# Designing a nanobody against a radical SAM-linked protein

The target is a radical SAM-linked protein from Eubacteriales.

Target sequence: MNSKHRLLFCKEGTAKYISHLDLMRTMQRAFLRAELPIRHTEGFNPHAFVSVALPLPVGHASRCELMDFELLDESLLEDVPSRMNPVLPEGLRVLEAYVSQRPFKELAYLRSRLELFYDRGGAEEAGRALRELFSRETLPVTKTSKRKGEIQIDLIPLVRDLEVSADKTVLTVTAIHLAQNPTVNPELLVSALSENVPDFVPDFASYLRLEPLDEALSLFR

Starting nanobody, numbered sequentially along its chain: QVQLQESGGGLVQPGGSLRLSCAASGRTISDYYMSWFRQAPGKEREFVAVARRKTGRGFYADSVQGRFTVSRDDAKNTVYLQMNSLKPEDTAVYYCAIEELTDDGLSRYYWGQGTQVTVSA

The two are predicted to dock like this:
Amino acid sequence: MNSKHRLLFCKEGTAKYISHLDLMRTMQRAFLRAELPIRHTEGFNPHAFVSVALPLPVGHASRCELMDFELLDESLLEDVPSRMNPVLPEGLRVLEAYVSQRPFKELAYLRSRLELFYDRGGAEEAGRALRELFSRETLPVTKTSKRKGEIQIDLIPLVRDLEVSADKTVLTVTAIHLAQNPTVNPELLVSALSENVPDFVPDFASYLRLEPLDEALSLFR
Amino acid sequence: QVQLQESGGGLVQPGGSLRLSCAASGRTISDYYMSWFRQAPGKEREFVAVARRKTGRGFYADSVQGRFTVSRDDAKNTVYLQMNSLKPEDTAVYYCAIEELTDDGLSRYYWGQGTQVTVSA
């Protein structure tokens, strides 16, 4: 609620491997290098005040990252993408900058796409197994919690609109999952396979965050 | 069709070094991210390092940062992984991959056959 402006940006390619802390530093430097005057934190070591809606796990791609900031010169808002993009590393690209009207607490769900890779085939069978798991009344999986270590979480109420398609070696999964309280990392869909049907654990998985959604499942911006 | 052939794996003592090579054919690698992954038995394949197209600057998994260096020689269509200060935990099959971005922002990977690295006394 305190920040007045919002970036929409993507994080892809080698930028997927930039940590959350390094992303924050990178974006803060980009505002400075782009000569965009934004609000800074107070204190002895002030830095550009920016806020990311939801941290993206390292190695995940996104087309829809959101960051709040406060531009001190409103006349520059339309110039933010063109000023920032030349100074950003490959794989980070600002798509839009606009006046923020909705607090991040209204971000309730994410739509994500997974590709699960099966080197020796069997992706269609894995897709059927995954659909069967999500047809159950409960689907507990193990999740690591910073405070509690390993805990169990039931995915059935937290994941919806699961869709699968496959060729011989690639299973494509699209799902809507809870973004906050609790945060559902889409890697937990792979945990469900490993804990229940380990023969269908993929050799590799890739993840793409597609859309942030509100409680009504409408696009959050 | 792209083919990737890794080499340079082997048995090494803890603290030792190995240099892996990955020769590509069927595609010129200059346009692609070149990545190294590794897979221990019973585990998912995990990211190790990636070399950028423009600068060749590497990004690394936390577990290997400071010990491993990725590099590329686009003229030889080859990517390298220098592995120093090896630990038993580095034991795995190491895979080279070409990472191609799809229109929707996912990465499509083309994998090599892998080369075994074993770190033991």

All structures and effects described here are computed predictions, and none has been confirmed by experiment.

## Round 1

Problem: What does Y33F, in the binder's CDR1, do?

Solution: It is predicted to impair binding. Tyr33 rests against target Gly13, Thr14 and Glu90 and hydrogen-bonds to Glu90. Losing its hydroxyl may be the cost, though the variant cannot be placed reliably. The starting design stays.

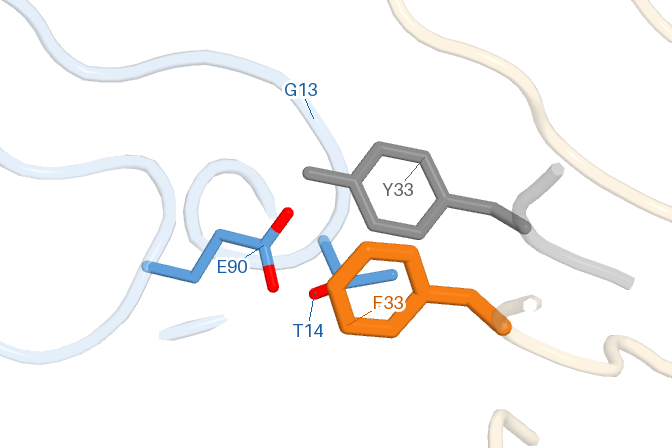
Y33F near target Gly13, Thr14 and Glu90, with the old side chain gray, the new one orange and target residues blue. In every panel, a dashed line is a polar contact in that particular model; some don't hold up in repeat predictions, and the text doesn't count them.

## Round 2

Problem: How does L101M fare in CDR3?

Solution: Predicted binding is impaired, so leucine stays. Leu101 lies against target Glu12 and Gly13. The longer, more flexible methionine may fit less well, but its complex is too uncertain to show this.

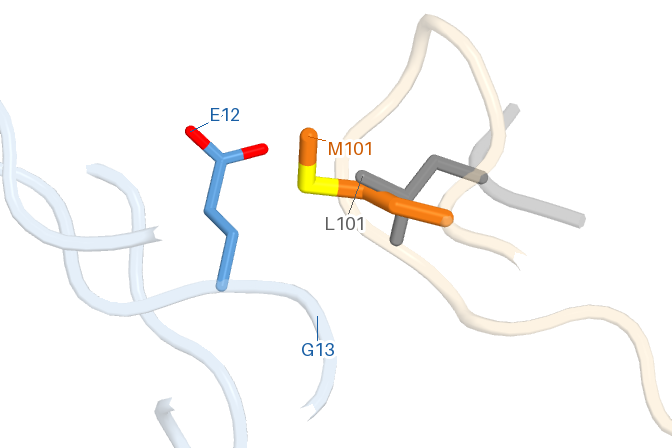
L101M beside target Glu12 and Gly13.

## Round 3

Problem: What follows when G105N adds a side chain in CDR3?

Solution: It is predicted to impair binding greatly and is dropped. Gly105 only grazes target Glu12, Ala61 and Leu208, and the variant has no dependable placement. The loop may need glycine's small size or backbone freedom.

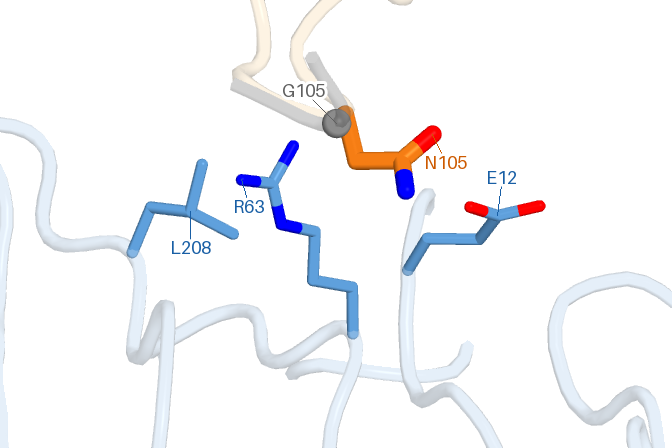
G105N with target Glu12, Arg63 and Leu208.

## Round 4

Problem: What does the charge reversal R52E do in CDR2?

Solution: It is predicted to improve binding, giving a new best design so far. Glu52 sits against target Thr14, as arginine did. It also brings a like charge near target Glu90, while binder Leu101 loses its packing against target Gly13. These contacts do not explain the gain, though a shorter side chain may suit the site.

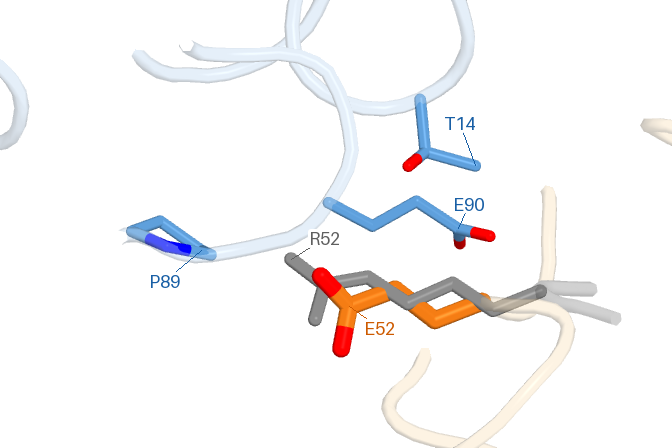
R52E among target Thr14, Pro89 and Glu90.

## Round 5

Problem: How does K54R/E99G, spanning CDR2 and CDR3, compare?

Solution: The pair is predicted to impair binding severely and is discarded. Lys54 only brushes target Glu90, whereas Glu99 forms a salt bridge with target Lys16. Removing that acid is the likelier cause, but the substitutions come together and yield no trustworthy pose.

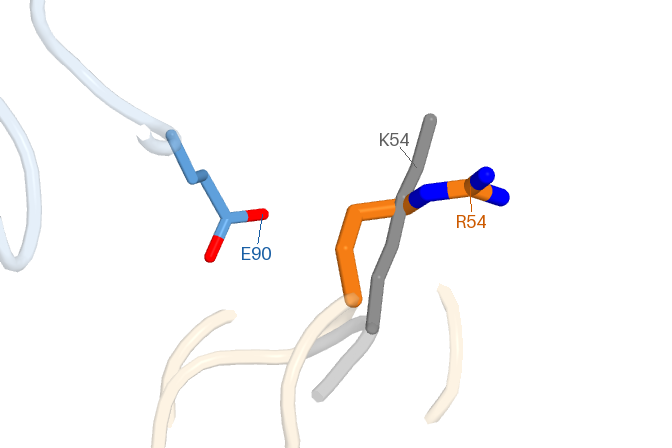
K54R near target Glu90, with the variant laid onto the earlier design's pose.

## Round 6

Problem: What happens with Y33F/G105V, in CDR1 and CDR3?

Solution: A large impairment of binding is predicted, and neither is kept. Tyr33 contacts target Gly13, Thr14 and Glu90, while Gly105 skims target Arg63 and Leu208. The variant's placement is uncertain. Branched valine may restrict the loop, adding to a cost like that of Y33F alone.

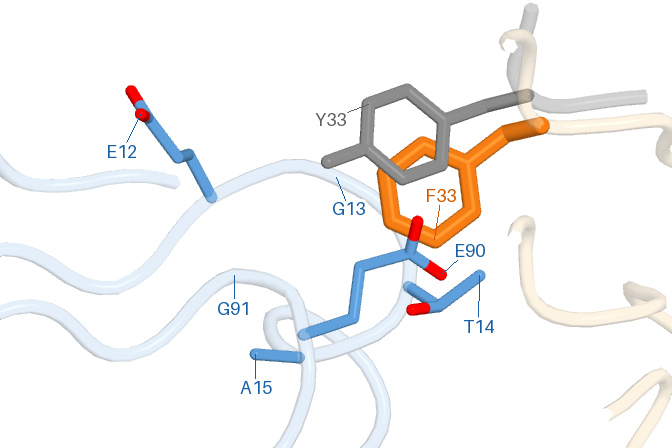
Y33F near target Gly13, Thr14 and Glu90, with the variant superimposed on the earlier pose.

## Round 7

Problem: What comes of the adjacent CDR2 substitutions R53D/K54R?

Solution: They are predicted to impair binding sharply and are set aside. Arg53 holds target Glu90 through packing, a salt bridge and a backbone hydrogen bond. Asp53 instead puts a negative charge beside that acid, probably turning attraction into repulsion. Arg54 finds no lasting contact, where lysine had a marginal one with Glu90.

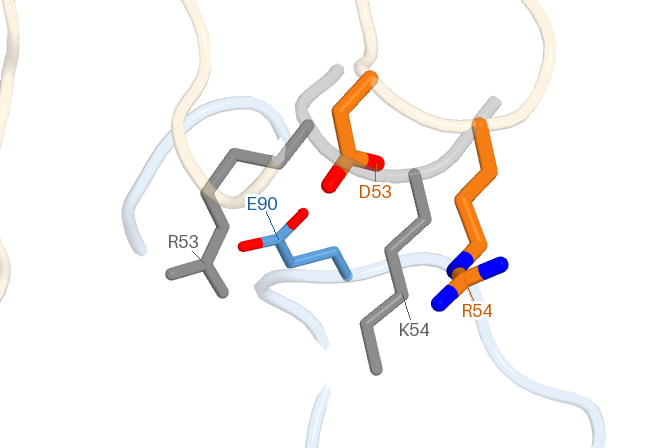
R53D/K54R beside target Glu90.

## Round 8

Problem: How does Y33N/V50P, in CDR1 and CDR2, fare?

Solution: This pair is predicted to impair binding and is dropped. Asn33 hydrogen-bonds to target Glu90 but gives up tyrosine's packing. Val50 touches target Thr14 and Tyr17, while proline reaches only Thr14.

Binder Glu52 gains a hydrogen bond to Thr14, but binder Arg53 loses its backbone bond to Glu90, and binder Phe59 leaves Thr14 and Tyr17. Thinner packing around Tyr17 may outweigh the new polar contacts.

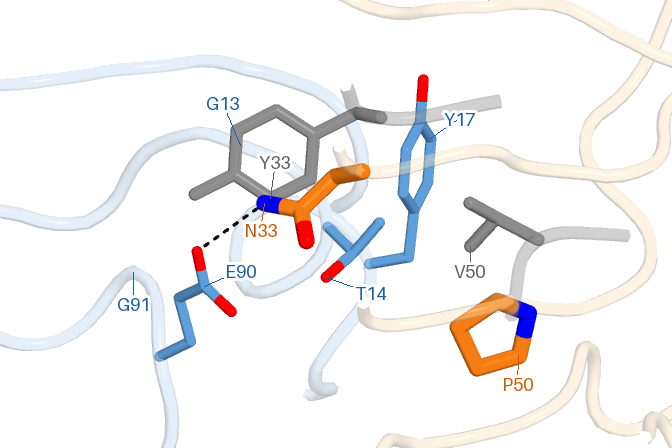
Y33N/V50P with target Gly13, Thr14, Tyr17 and Glu90.

## Round 9

Problem: What is the effect of D104E/Y109I in CDR3?

Solution: Modelled binding is impaired, so neither carries forward. Asp104 only grazes target Arg63 here, and glutamate makes no steady contact. Ile109 keeps tyrosine's packing against target Phe204 but cannot hydrogen-bond to target Lys16. Binder Phe59 also loses contact with target Tyr17. Either loss could contribute.

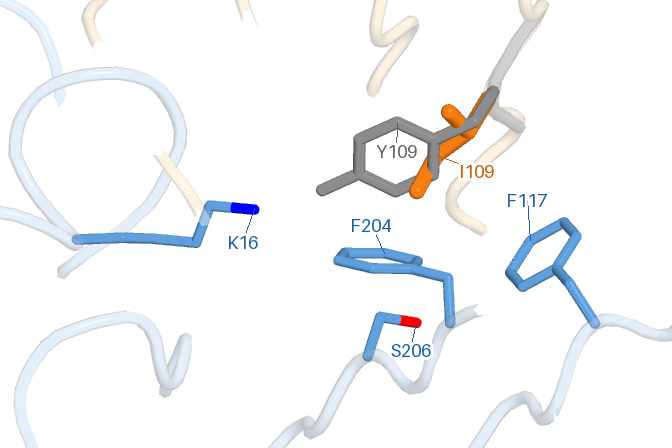
Y109I with target Lys16, Phe117, Phe204 and Ser206.

## Round 10

Problem: What about F59T/Y109I, in CDR2 and CDR3?

Solution: It is predicted to impair binding greatly and is discarded. Phe59 covers target Thr14, Tyr17 and Ile18, while the smaller threonine meets only Tyr17. Ile109 again keeps target Phe204 and loses Lys16.

Binder Tyr33 gains a hydrogen bond to target Glu90, but binder Arg53 loses its backbone bond there and binder Glu52 leaves Thr14. The steeper fall than in round 9 suggests that the ring at 59 matters, although F59T is not tested alone.

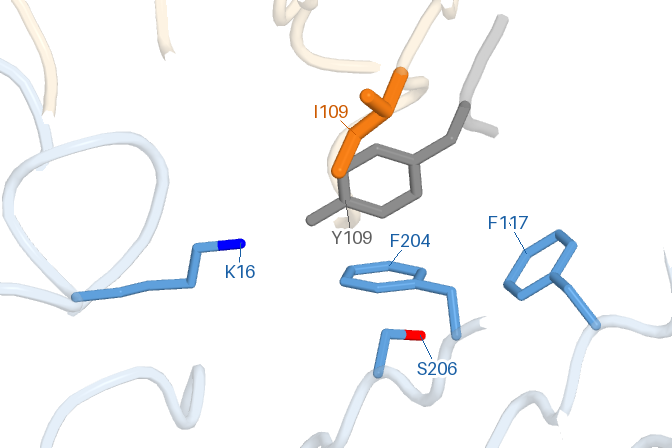
Y109I beside target Lys16, Phe117, Phe204 and Ser206.

## Round 11

Problem: What does E52Y do in CDR2?

Solution: Binding is predicted to be strongly impaired, so glutamate stays. Glu52 lies against target Thr14, close to the like charge of target Glu90. Tyrosine removes that charge pairing, yet gives no reliable pose. Since arginine also trails glutamate, bulk may be unwelcome here.

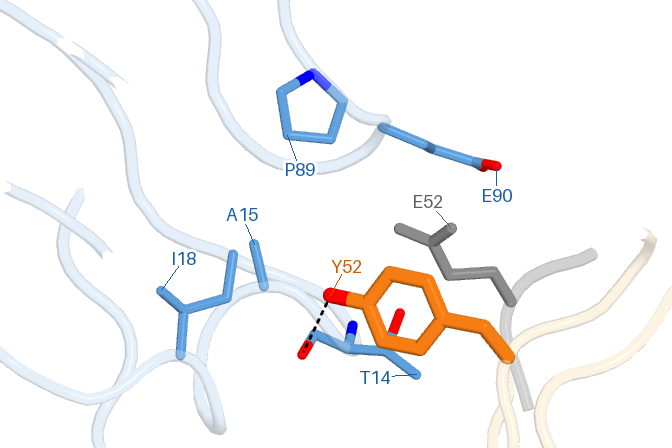
E52Y among target Thr14, Ile18, Pro89 and Glu90.

## Round 12

Problem: How does the design respond to G105D in CDR3?

Solution: The substitution is predicted to impair binding and is not kept. Gly105 lightly touches target Arg63 and Leu208. With aspartate, the binder docks differently and this position brushes target Pro55 and Thr183. The original arrangement may depend on glycine.

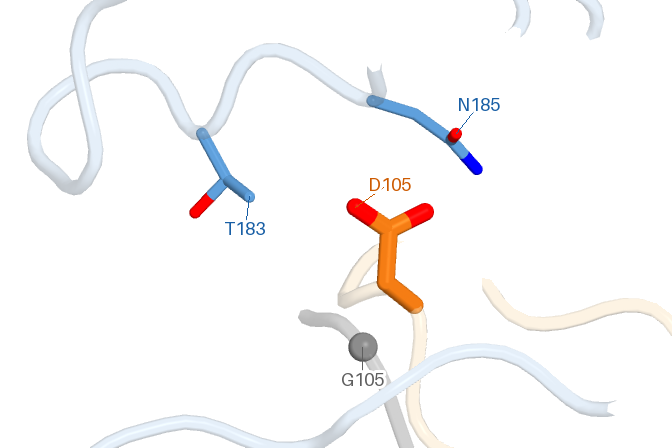
G105D near target Thr183 and Asn185, with the old binder laid onto the new pose.

## Round 13

Problem: What happens with Y33P/L101A, in CDR1 and CDR3?

Solution: The pair is predicted to improve binding and joins R52E in the best design so far. Of tyrosine's contacts with target Gly13, Thr14 and Glu90, Pro33 keeps only Thr14. Neither Leu101 nor Ala101 has a steady contact, and binder Arg53 loses its backbone bond to Glu90.

The contacts leave the gain unexplained. Proline may stiffen CDR1 usefully, but neither substitution can be credited alone.

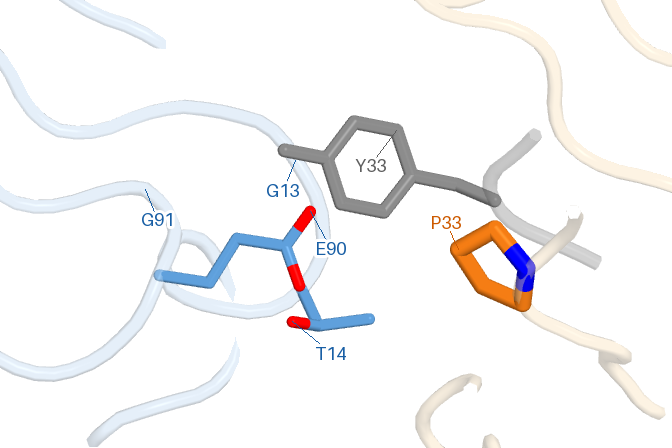
Y33P with target Gly13, Thr14, Glu90 and Gly91.

## Round 14

Problem: What follows when G58A adds a methyl group in CDR2?

Solution: Predicted binding improves, and Ala58 is carried forward. Neither glycine nor alanine keeps contact with the target, but binder Glu52 gains a hydrogen bond to target Thr14. Alanine allows fewer backbone shapes, so it may help indirectly by settling the loop.

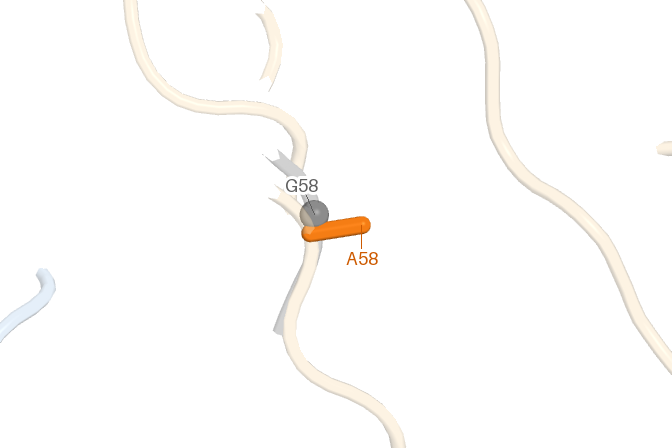
G58A, with no target residue close enough to be drawn.

## Round 15

Problem: How does D104S/Y109R fare in CDR3?

Solution: It is predicted to impair binding heavily and is dropped. Asp104 packs and forms a salt bridge with target Arg113, despite the nearby like charge of target Glu115. Serine trades this for a backbone hydrogen bond to target Arg63.

Arg109 keeps tyrosine's contacts with target Tyr17 and Phe204, but replaces the hydrogen bond to target Lys16 with a neighbouring positive charge. Binder Gln39 and Arg45 lose hydrogen bonds to target Asp203, and binder Phe37 meets Tyr17 as binder Phe59 leaves it. Poorer charge matching plausibly contributes at both substituted sites.

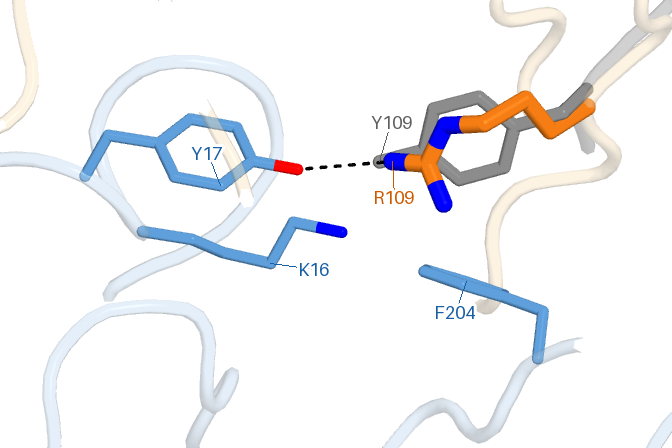
Y109R with target Lys16, Tyr17 and Phe204.

## Round 16

Problem: What does E99L/S107L do in CDR3?

Solution: A large impairment of binding is predicted, so the best design so far stands. Glu99 forms a salt bridge with target Lys16, and Ser107 hydrogen-bonds to it. Leucine side chains can do neither, which probably leaves that charge short of partners, though no reliable pose confirms it.

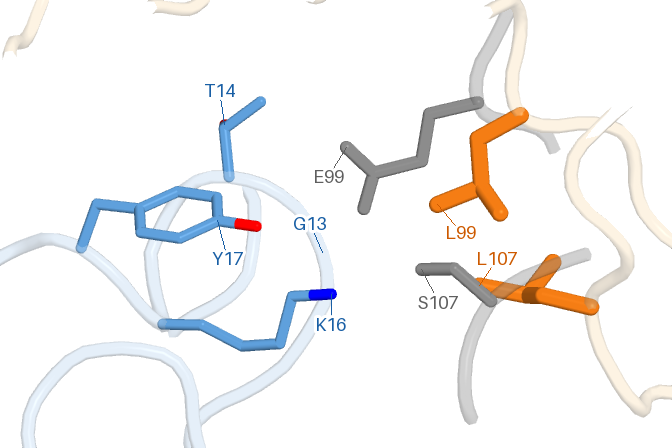
E99L/S107L near target Gly13, Thr14, Lys16 and Tyr17, with the variant laid onto the earlier pose.

## The overall best design

The design from round 14, carrying Y33P/R52E/G58A/L101A, is predicted to bind far better than the start, and its interface is modelled with confidence.

Final sequence: QVQLQESGGGLVQPGGSLRLSCAASGRTISDYPMSWFRQAPGKEREFVAVAERKTGRAFYADSVQGRFTVSRDDAKNTVYLQMNSLKPEDTAVYYCAIEEATDDGLSRYYWGQGTQVTVSA

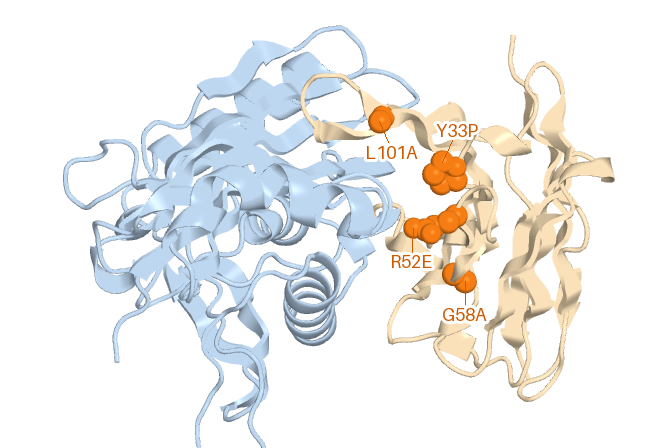
The whole final complex, with the target pale blue, the binder pale orange and side chains that differ from the start as orange spheres.

## What this target wants from a binder

The predictions favor complementary partners for the target's charges. Binder Glu99, Ser107 and Tyr109 give target Lys16 an acid and hydrogen bonds. Binder Arg53, Asp104 and Arg45 pair with target Glu90, Arg113 and Asp119 respectively, and binder Gln39 and Arg45 hydrogen-bond to target Asp203.

They also favor aromatic and hydrophobic cover: binder Phe47, Val50 and Phe59 on target Tyr17, binder Phe37, Tyr109 and Trp111 on target Phe204, and binder Leu106 on target Leu208. The framework positions and Leu106 are never varied, so their roles rest on modelled contacts alone.

Beside target Thr14, the predictions prefer glutamate at binder position 52 to arginine or tyrosine. Binder Ala58, Gly105 and the Pro33/Ala101 combination are favored too, possibly through loop shape. The predictions argue against an acid at binder position 53, against adding a side chain at 105, and against combinations that strip polar partners from target Lys16, put a positive charge beside it or thin the packing around target Tyr17.